Nanobody variants against Shewanella loihica octanoyltransferase

The nanobody covers a surface of Shewanella loihica octanoyltransferase where helix, strand and loop residues meet, mixing aliphatic side chains and glycines with lysines and arginines. All structures are predicted, and each effect reflects a model's assessment of the interface rather than a measurement.

Target sequence: MPLKDTVLHIRHLGRQDYESVWHAMQEYTDNRDETSRDELWIVEHPPVFTQGQAGKSEHILNPGDIPVIQVDRGGQVTYHGPGQLVAYPLLDIKRLKIGVRQLVTDIEQSIVKMLALYGIEAYPKADAPGVYVEERKIASLGLRIRKGCSFHGLALNVDMDMSPFQRINPCGYAGLEMAQCKPLKGPQSVEEAGEKLIQTFSQELGYQHLEHHQGLTD

Starting nanobody sequence: DVQLVESGGGLVQPGGSLRLSCAASGFTFSSYFMGWFRQAPGKEREFIGTIEGSGSDSWYAVSEKGRFTISRDNSKNTLYLQMNSLRPEDTAVYYCAREPNPDSDDFGEYWGQGTLVTVSS

Predicted starting complex, target first:
């Protein structure tokens, strides 16, 4: 179907357990076909470290009481917690008629353009997925593509406890500095950041029609 | 070292056909989606289409009108672009590219040097 007629379904999940949302993404991706919707899931997670398929245990330094979950996402270890906006694009890139590089670029540019609304000069890096401000990583990107359909996604640091990032080498890099939106006069809450990201994401990907849903059920 | 070498370009008359090849080396070819792009004089590089690692599925840019077909032969580490019903506006340098592989956290940009296709009488 032409992209301008395709609806992007936004699901507002609130604060949800990581594993339950992860398994829901797997189920959606495994069961979808050409008639299935493109969806963007907006969520926060309780504290959790996730280890991607490229992850090495040496980059988990001191997890403490925060659970560590081995996942099927690409990439290395990362952290999710309250005050971090997590967005999962479940998109059929065959329907979008784009390649994988363009999908990654569009996601990164959606974040860059959203931060620009606040006067924050952010940028992607060619060899390190994510979005950076003054050499600090403000958003992480970890995707998986199965049969041309994406799952997993992005995590934007908004107003969160940043100390758990010191318990790991994020993306496998010792000494990587992380940033977040609120101290930079960006979005002040996950809700505000989510609203702005939905706008720039839909514009960047070319969706002209949005439907909003609460939770995973219609 | 990742290397992508395009070949098969040349001068062809309007309405003609041409098959481009891209020889790949330095990586596990079947593990990566591959793409074709082109750049006409004075224009930005344009996406043509992508094919998944196994070769079982391919898809094309919105502007593509069904004249081009992407295929691959994983036993020969070679990507192909079959172009039919060529028009003067198809004149461009054609590039093959290795798509990022998010599953293996590989986001590097790898392009061939390109092969020139000129469509004119």
């Amino acid at each position: 179907m032409p992209l301008k007629d395709t609806v992007l379904h936004i699901r507002h999940l609130g604060r949800q357990d990581y594993e339950s949302v992860w398994h829901a993404m797997q189920e959606y991706t495994d069961n979808r076909d050409e008639t299935s919707r493109d969806e963007l899931w907006i969520v926060e997670h309780p504290p959790v470290f996730t280890q991607g398929q490229a992850g090495k245990s040496e980059h988990i330094l001191n997890p403490g009481d925060i659970p560590v979950i081995q996942v099927d996402r690409g990439g290395q270890v990362t952290y999710h917690g309250p005050g971090q906006l997590v967005a999962y694009p479940l998109l059929d890139i065959k329907r979008l008629k784009i390649g994988v590089r363009q999908l990654v670029t569009d996601i990164e540019q959606s974040i860059v353009k959203m931060l620009a609304l606040y006067g924050i000069e952010a940028y992607p890096k060619a060899d390190a997925p994510g979005v950076y401000v003054e050499e600090r990583k403000i958003a992480s990107l970890g995707l998986r593509i199965r049969k041309g359909c994406s799952f997993h996604g992005l995590a934007l640091n908004v107003d969160m406890d940043m100390s758990p990032f010191q318990r790991i080498n994020p993306c496998g890099y010792a000494g990587l500095e992380m940033a977040q939106c609120k101290p930079l006069k960006g979005p002040q809450s996950v809700e505000e950041a989510g609203e702005k990201l939905i706008q720039t994401f839909s514009q960047e990907l070319g969706y002209q029609h949005l439907e909003h849903h609460q939770g995973l059920t219609d | 070292d990742v290397q992508l070498v395009e070949s098969g370009g040349g001068l062809v008359q309007p309405g003609g056909s041409l098959r481009l090849s891209c020889a790949a080396s330095g990586f596990t070819f079947s593990s990566y989606f591959m793409g074709w792009f082109r750049q006409a004089p004075g224009k930005e590089r344009e996406f043509i289409g992508t094919i998944e690692g196994s070769g079982s599925d391919s898809w094309y840019a919105v502007s593509e009108k069904g004249r081009f077909t992407i295929s691959r032969d994983n036993s020969k580490n070679t990507l192909y672009l079959q172009m039919n019903s060529l028009r003067p506006e198809d004149t461009a340098v054609y590039y093959c590219a290795r798509e990022p592989n998010p599953d293996s956290d590989d986001f590097g940009e790898y392009w061939g040097q390109g092969t020139l296709v000129t469509v004119s009488s």

Numbering is sequential along each chain and follows no antibody scheme. Initially, binder F33, P100 and P102 gather around target V100, while binder E99 hydrogen-bonds to the backbone of target V100 and R101. Binder D57 and D103 form salt bridges with target K94 and R144, respectively.

The first candidate combines W59Y and P102E and is predicted to diminish binding. In CDR2, W59 lies against target I93, K94 and K97 and hydrogen-bonds to the I98 backbone, whereas tyrosine, in a shifted pose, contacts K94, K147 and G148. In CDR3, glutamate loses the proline's contacts with target V100, L143 and I145, plausibly because a charge suits this nonpolar patch poorly.

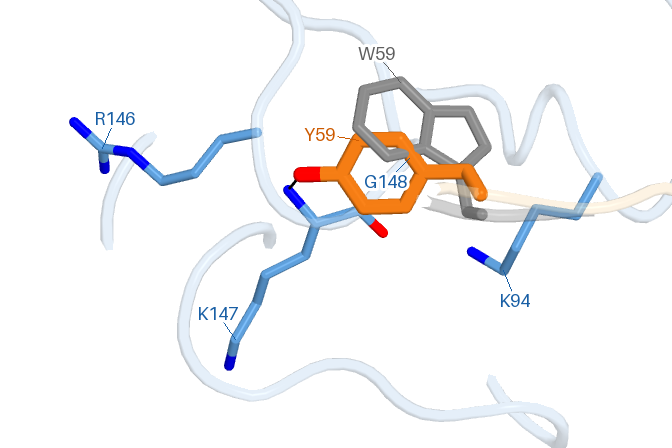
W59Y is shown near target K94, K147 and G148, with the old binder overlaid on the new pose, the old side chain gray, the new one orange and target residues blue. Here and below, any dashes link polar atoms that lie close in one sampled model; some don't hold up in repeat predictions, and the text doesn't count them.

With T50S and P100Y, the nanobody is less likely to bind, by the model. CDR2 position 50 only grazes target G99 either way. The CDR3 tyrosine keeps contact with target V100 and bonds to the L143 backbone but leaves R101. The pose shifts, perhaps to accommodate the ring, and binder D57 loses its salt bridge.

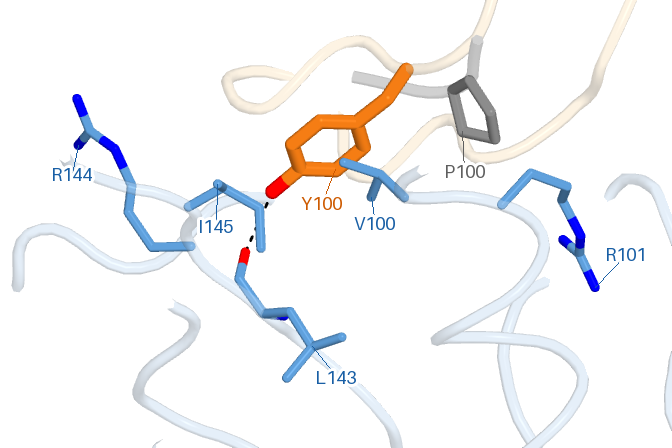
P100Y is shown with target V100, R101 and L143.

Together, F33D, S54D and D105P are predicted to diminish binding sharply. In CDR1, aspartate gives up the phenyl ring's contacts with target V100 and I145, a plausible cost. CDR2 position 54 has no stable contact before or after, while the CDR3 proline extends contact from target G75 to A54 and G74.

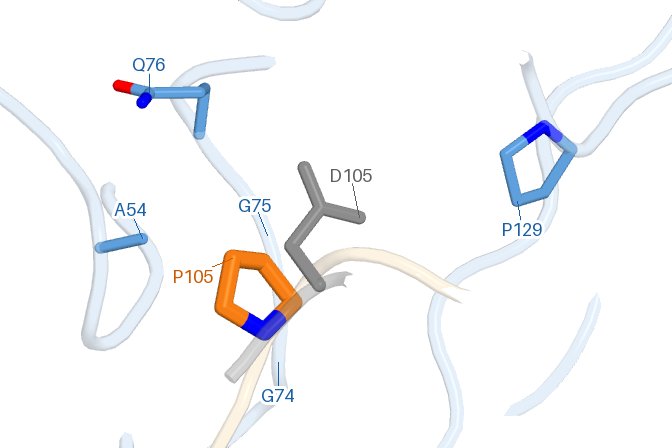
D105P appears beside target A54, G74 and G75.

The candidate carrying F33D, P100D and N101F is far less likely to bind, by the model. Phenylalanine brings a previously unengaged CDR3 position against target V104, P129 and L141 through L143. However, the pose shifts, binder position 33 again disengages, and D100 only skims target V100 and R101. Replacing nonpolar contacts with carboxylates may outweigh the gain.

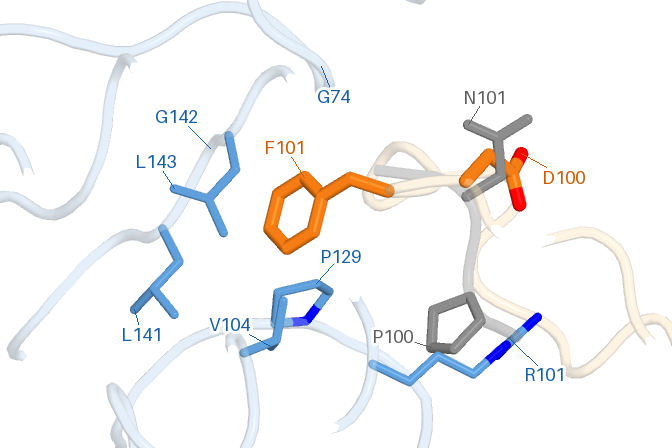
N101F and P100D are shown with target R101, V104, P129 and L143.

Combining D57Q, W59Y and F107L greatly diminishes predicted binding. The CDR2 glutamine forfeits the salt bridge to target K94, and Y59 again sits toward target K147 and G148. In CDR3, leucine retains target P129 but loses the ring's contact with V104. These losses cannot be weighed separately.

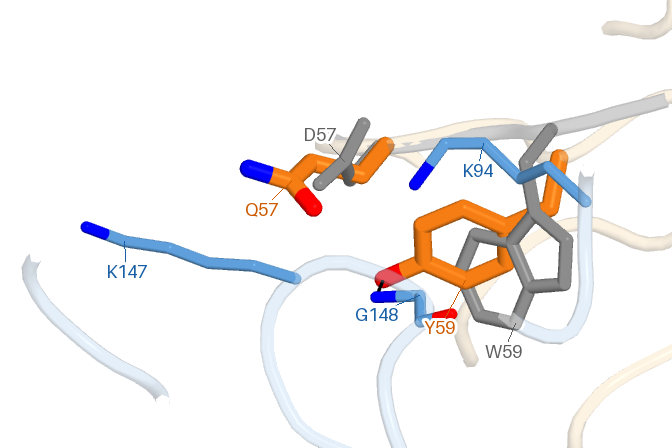
W59Y and D57Q are shown near target K94, K147 and G148, with the old binder overlaid on the new pose.

F33M alone leaves predicted binding essentially unchanged, and the starting design remains the incumbent. Methionine keeps contact with target V100 while losing I145, suggesting that a flexible nonpolar side chain can stand in for the ring.

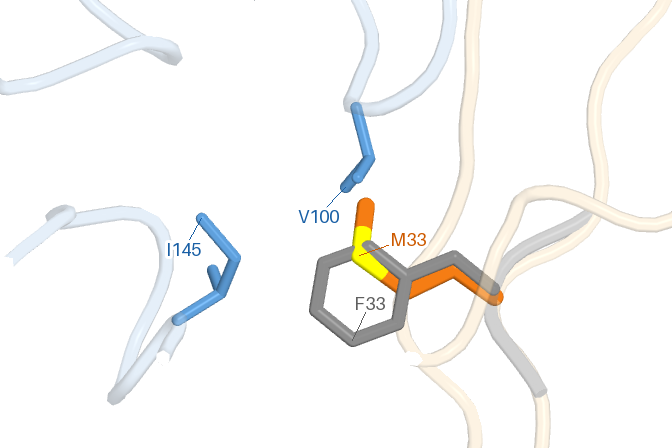
F33M appears with target V100 and I145.

The single swap F107D is predicted to diminish binding. Aspartate still meets target P129, but the V104 contact and the binder's backbone hydrogen bond to target R101 disappear. Although binder E99 gains a salt bridge to that arginine, a carboxylate at position 107 seems ill suited to its partly nonpolar surroundings.

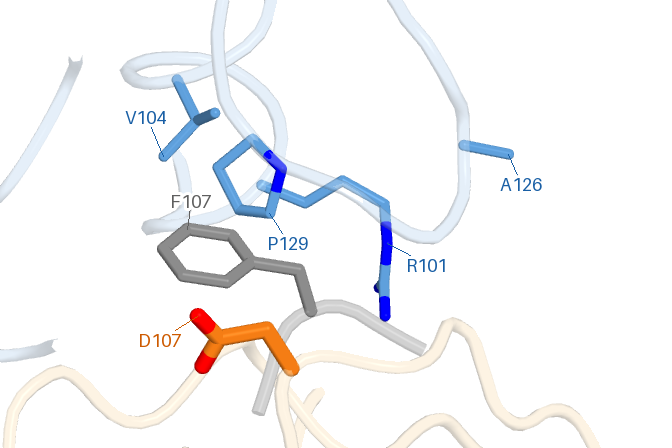
F107D is shown among target R101, V104 and P129.

With E99I, P100D and P102V in CDR3, binding becomes much less likely in the model. Isoleucine cannot reproduce the glutamate's hydrogen bonds to the backbone of target V100 and R101. Binder D100 makes a backbone bond with target I145, and V102 finds nonpolar partners, but in a different pose, which obscures each swap's contribution.

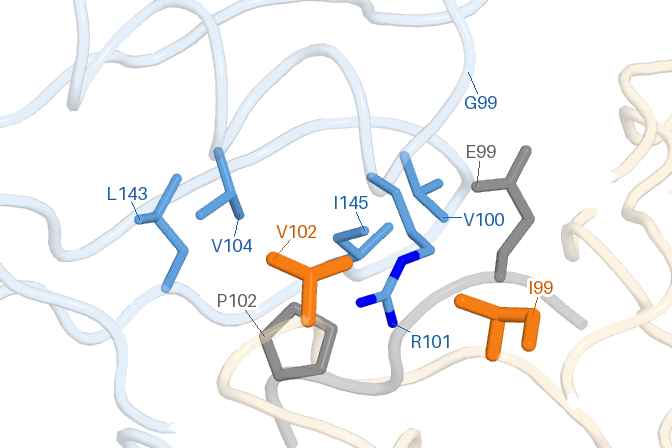
P102V and E99I are shown with target V100, R101, V104 and I145.

P102L on its own is predicted to boost binding, and this candidate becomes the incumbent. Leucine touches target V100, L143 and I145 just as proline does, while binder D103 loses a hydrogen bond to the target I145 backbone. The contacts alone do not explain the gain, though leucine may fill the hydrophobic patch more fully.

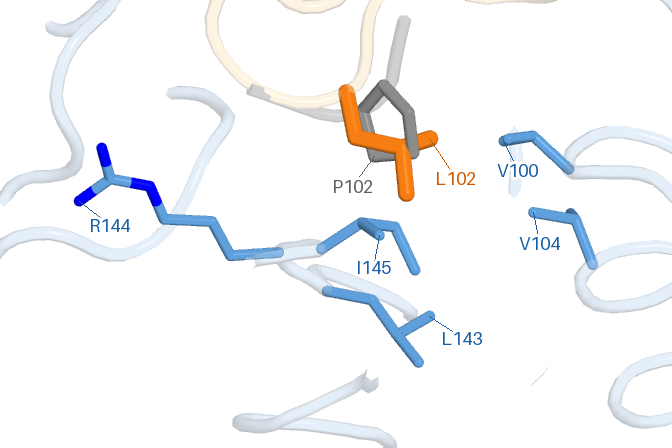
P102L appears against target V100, L143 and I145.

Adding F107Y and E109Q slightly boosts predicted binding, and both CDR3 swaps are carried forward. Tyrosine preserves the interactions with target R101 and P129, reaches V104 and hydrogen-bonds to the L143 backbone, presumably through its hydroxyl. Glutamine rests against target R101 as glutamate does.

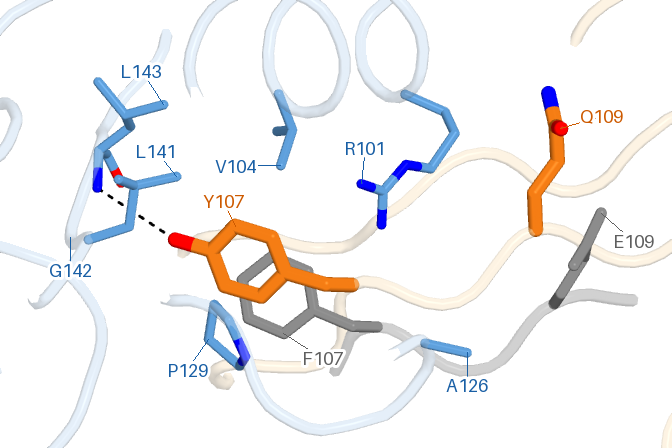
F107Y and E109Q are shown with target R101, V104, P129 and L143.

A candidate with S104R and the reversal Q109E is about as likely to bind as the incumbent, by the model, and is not retained. CDR3 position 104 only brushes target A54 with either side chain, and position 109 stays against target R101. This hints that the tyrosine matters more in the preceding pair, without isolating it.

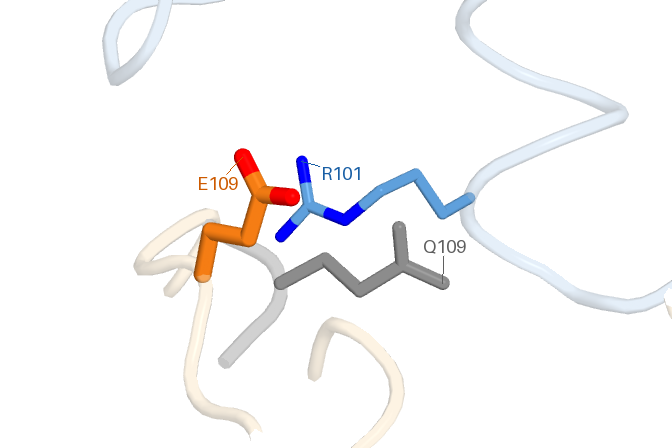
Q109E appears beside target R101.

The swaps E99Y, S104F and Y107V are predicted to diminish binding severely. The model cannot place this nanobody reliably, so its new contacts are unknown. Removing binder E99 and Y107, which both hydrogen-bond to the target backbone, is a possible cause.

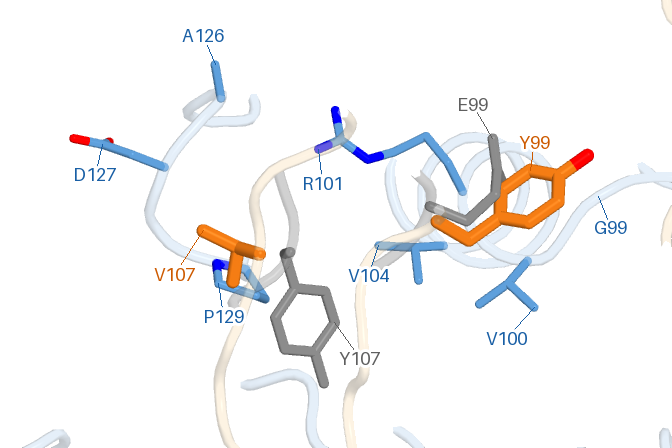
Y107V and E99Y are shown with target V100, R101, V104 and P129.

Introducing W59Y, D105W and Y107T makes little difference to predicted binding, so the incumbent stands. Y59 lacks the tryptophan's bond to target I98, and T107 hydrogen-bonds to target R101 but leaves V104 and L143. Binder W105 spreads across target G74, G75, P129 and L141 through L143, possibly compensating for the ring removed from position 107.

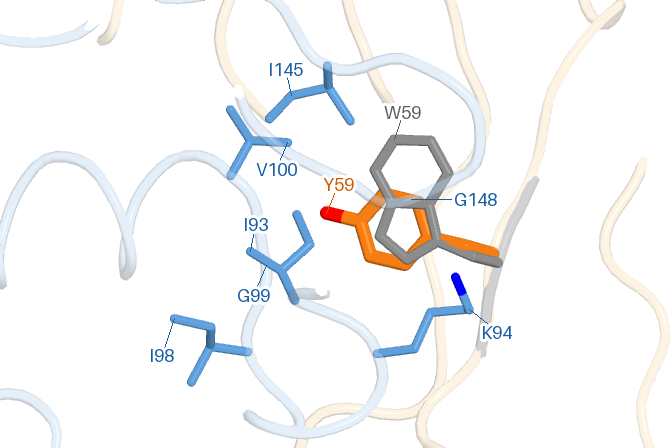
W59Y is shown near target I93, K94, I98 and G148, with the old binder overlaid on the new pose.

With F33Y, D105G and G108T, the nanobody is slightly more likely to bind, by the model, and all three are kept. Y33 retains target V100 and I145 and adds hydrogen bonds to the backbone of K147 and G148. In CDR3, G105 has only marginal contact with target G75 and P129, as does T108 with target A126. The new bonds offer a plausible explanation, but no candidate separates these swaps.

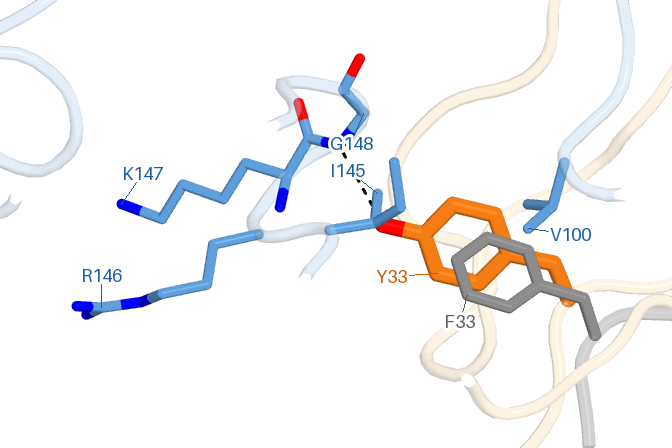
F33Y appears with target V100, I145, K147 and G148.

The best design overall carries F33Y, P102L, D105G, F107Y, G108T and E109Q. It is predicted to bind far better than the starting nanobody, through a confidently modelled interface.

Final sequence: DVQLVESGGGLVQPGGSLRLSCAASGFTFSSYYMGWFRQAPGKEREFIGTIEGSGSDSWYAVSEKGRFTISRDNSKNTLYLQMNSLRPEDTAVYYCAREPNLDSGDYTQYWGQGTLVTVSS

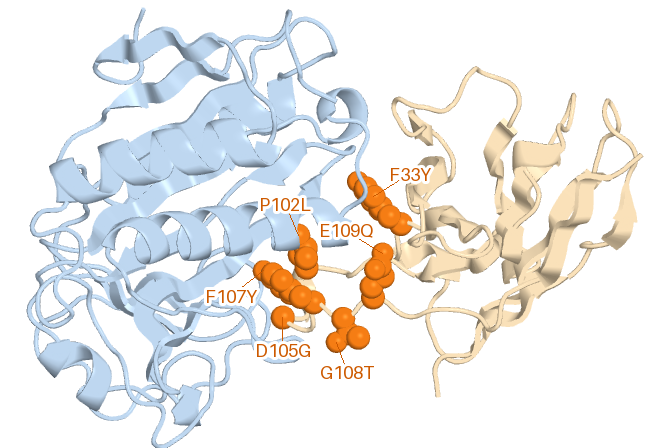
The whole final complex is shown with the target pale blue, the binder pale orange and side chains that differ from the start as orange spheres.

The predictions favor a binder that covers the nonpolar patch at target V100, V104, L143 and I145 and hydrogen-bonds to the backbone around it. Leucine at binder position 102 has the clearest support. Tyrosines at 33 and 107 supply both kinds of interaction, although their slight gains come alongside other swaps. The preferred binder also keeps E99 for backbone hydrogen bonds, P100 against target V100, W59 and framework F47 along the target stretch from I93 to G99, and acidic D57 and D103 beside target K94 and R144.

Despite the target's basic residues, the predictions disfavor aspartate at binder position 107. On evidence from combined swaps only, they also argue against acidic side chains at 33, 100 and 102, and against replacing E99 with a bulky, uncharged residue.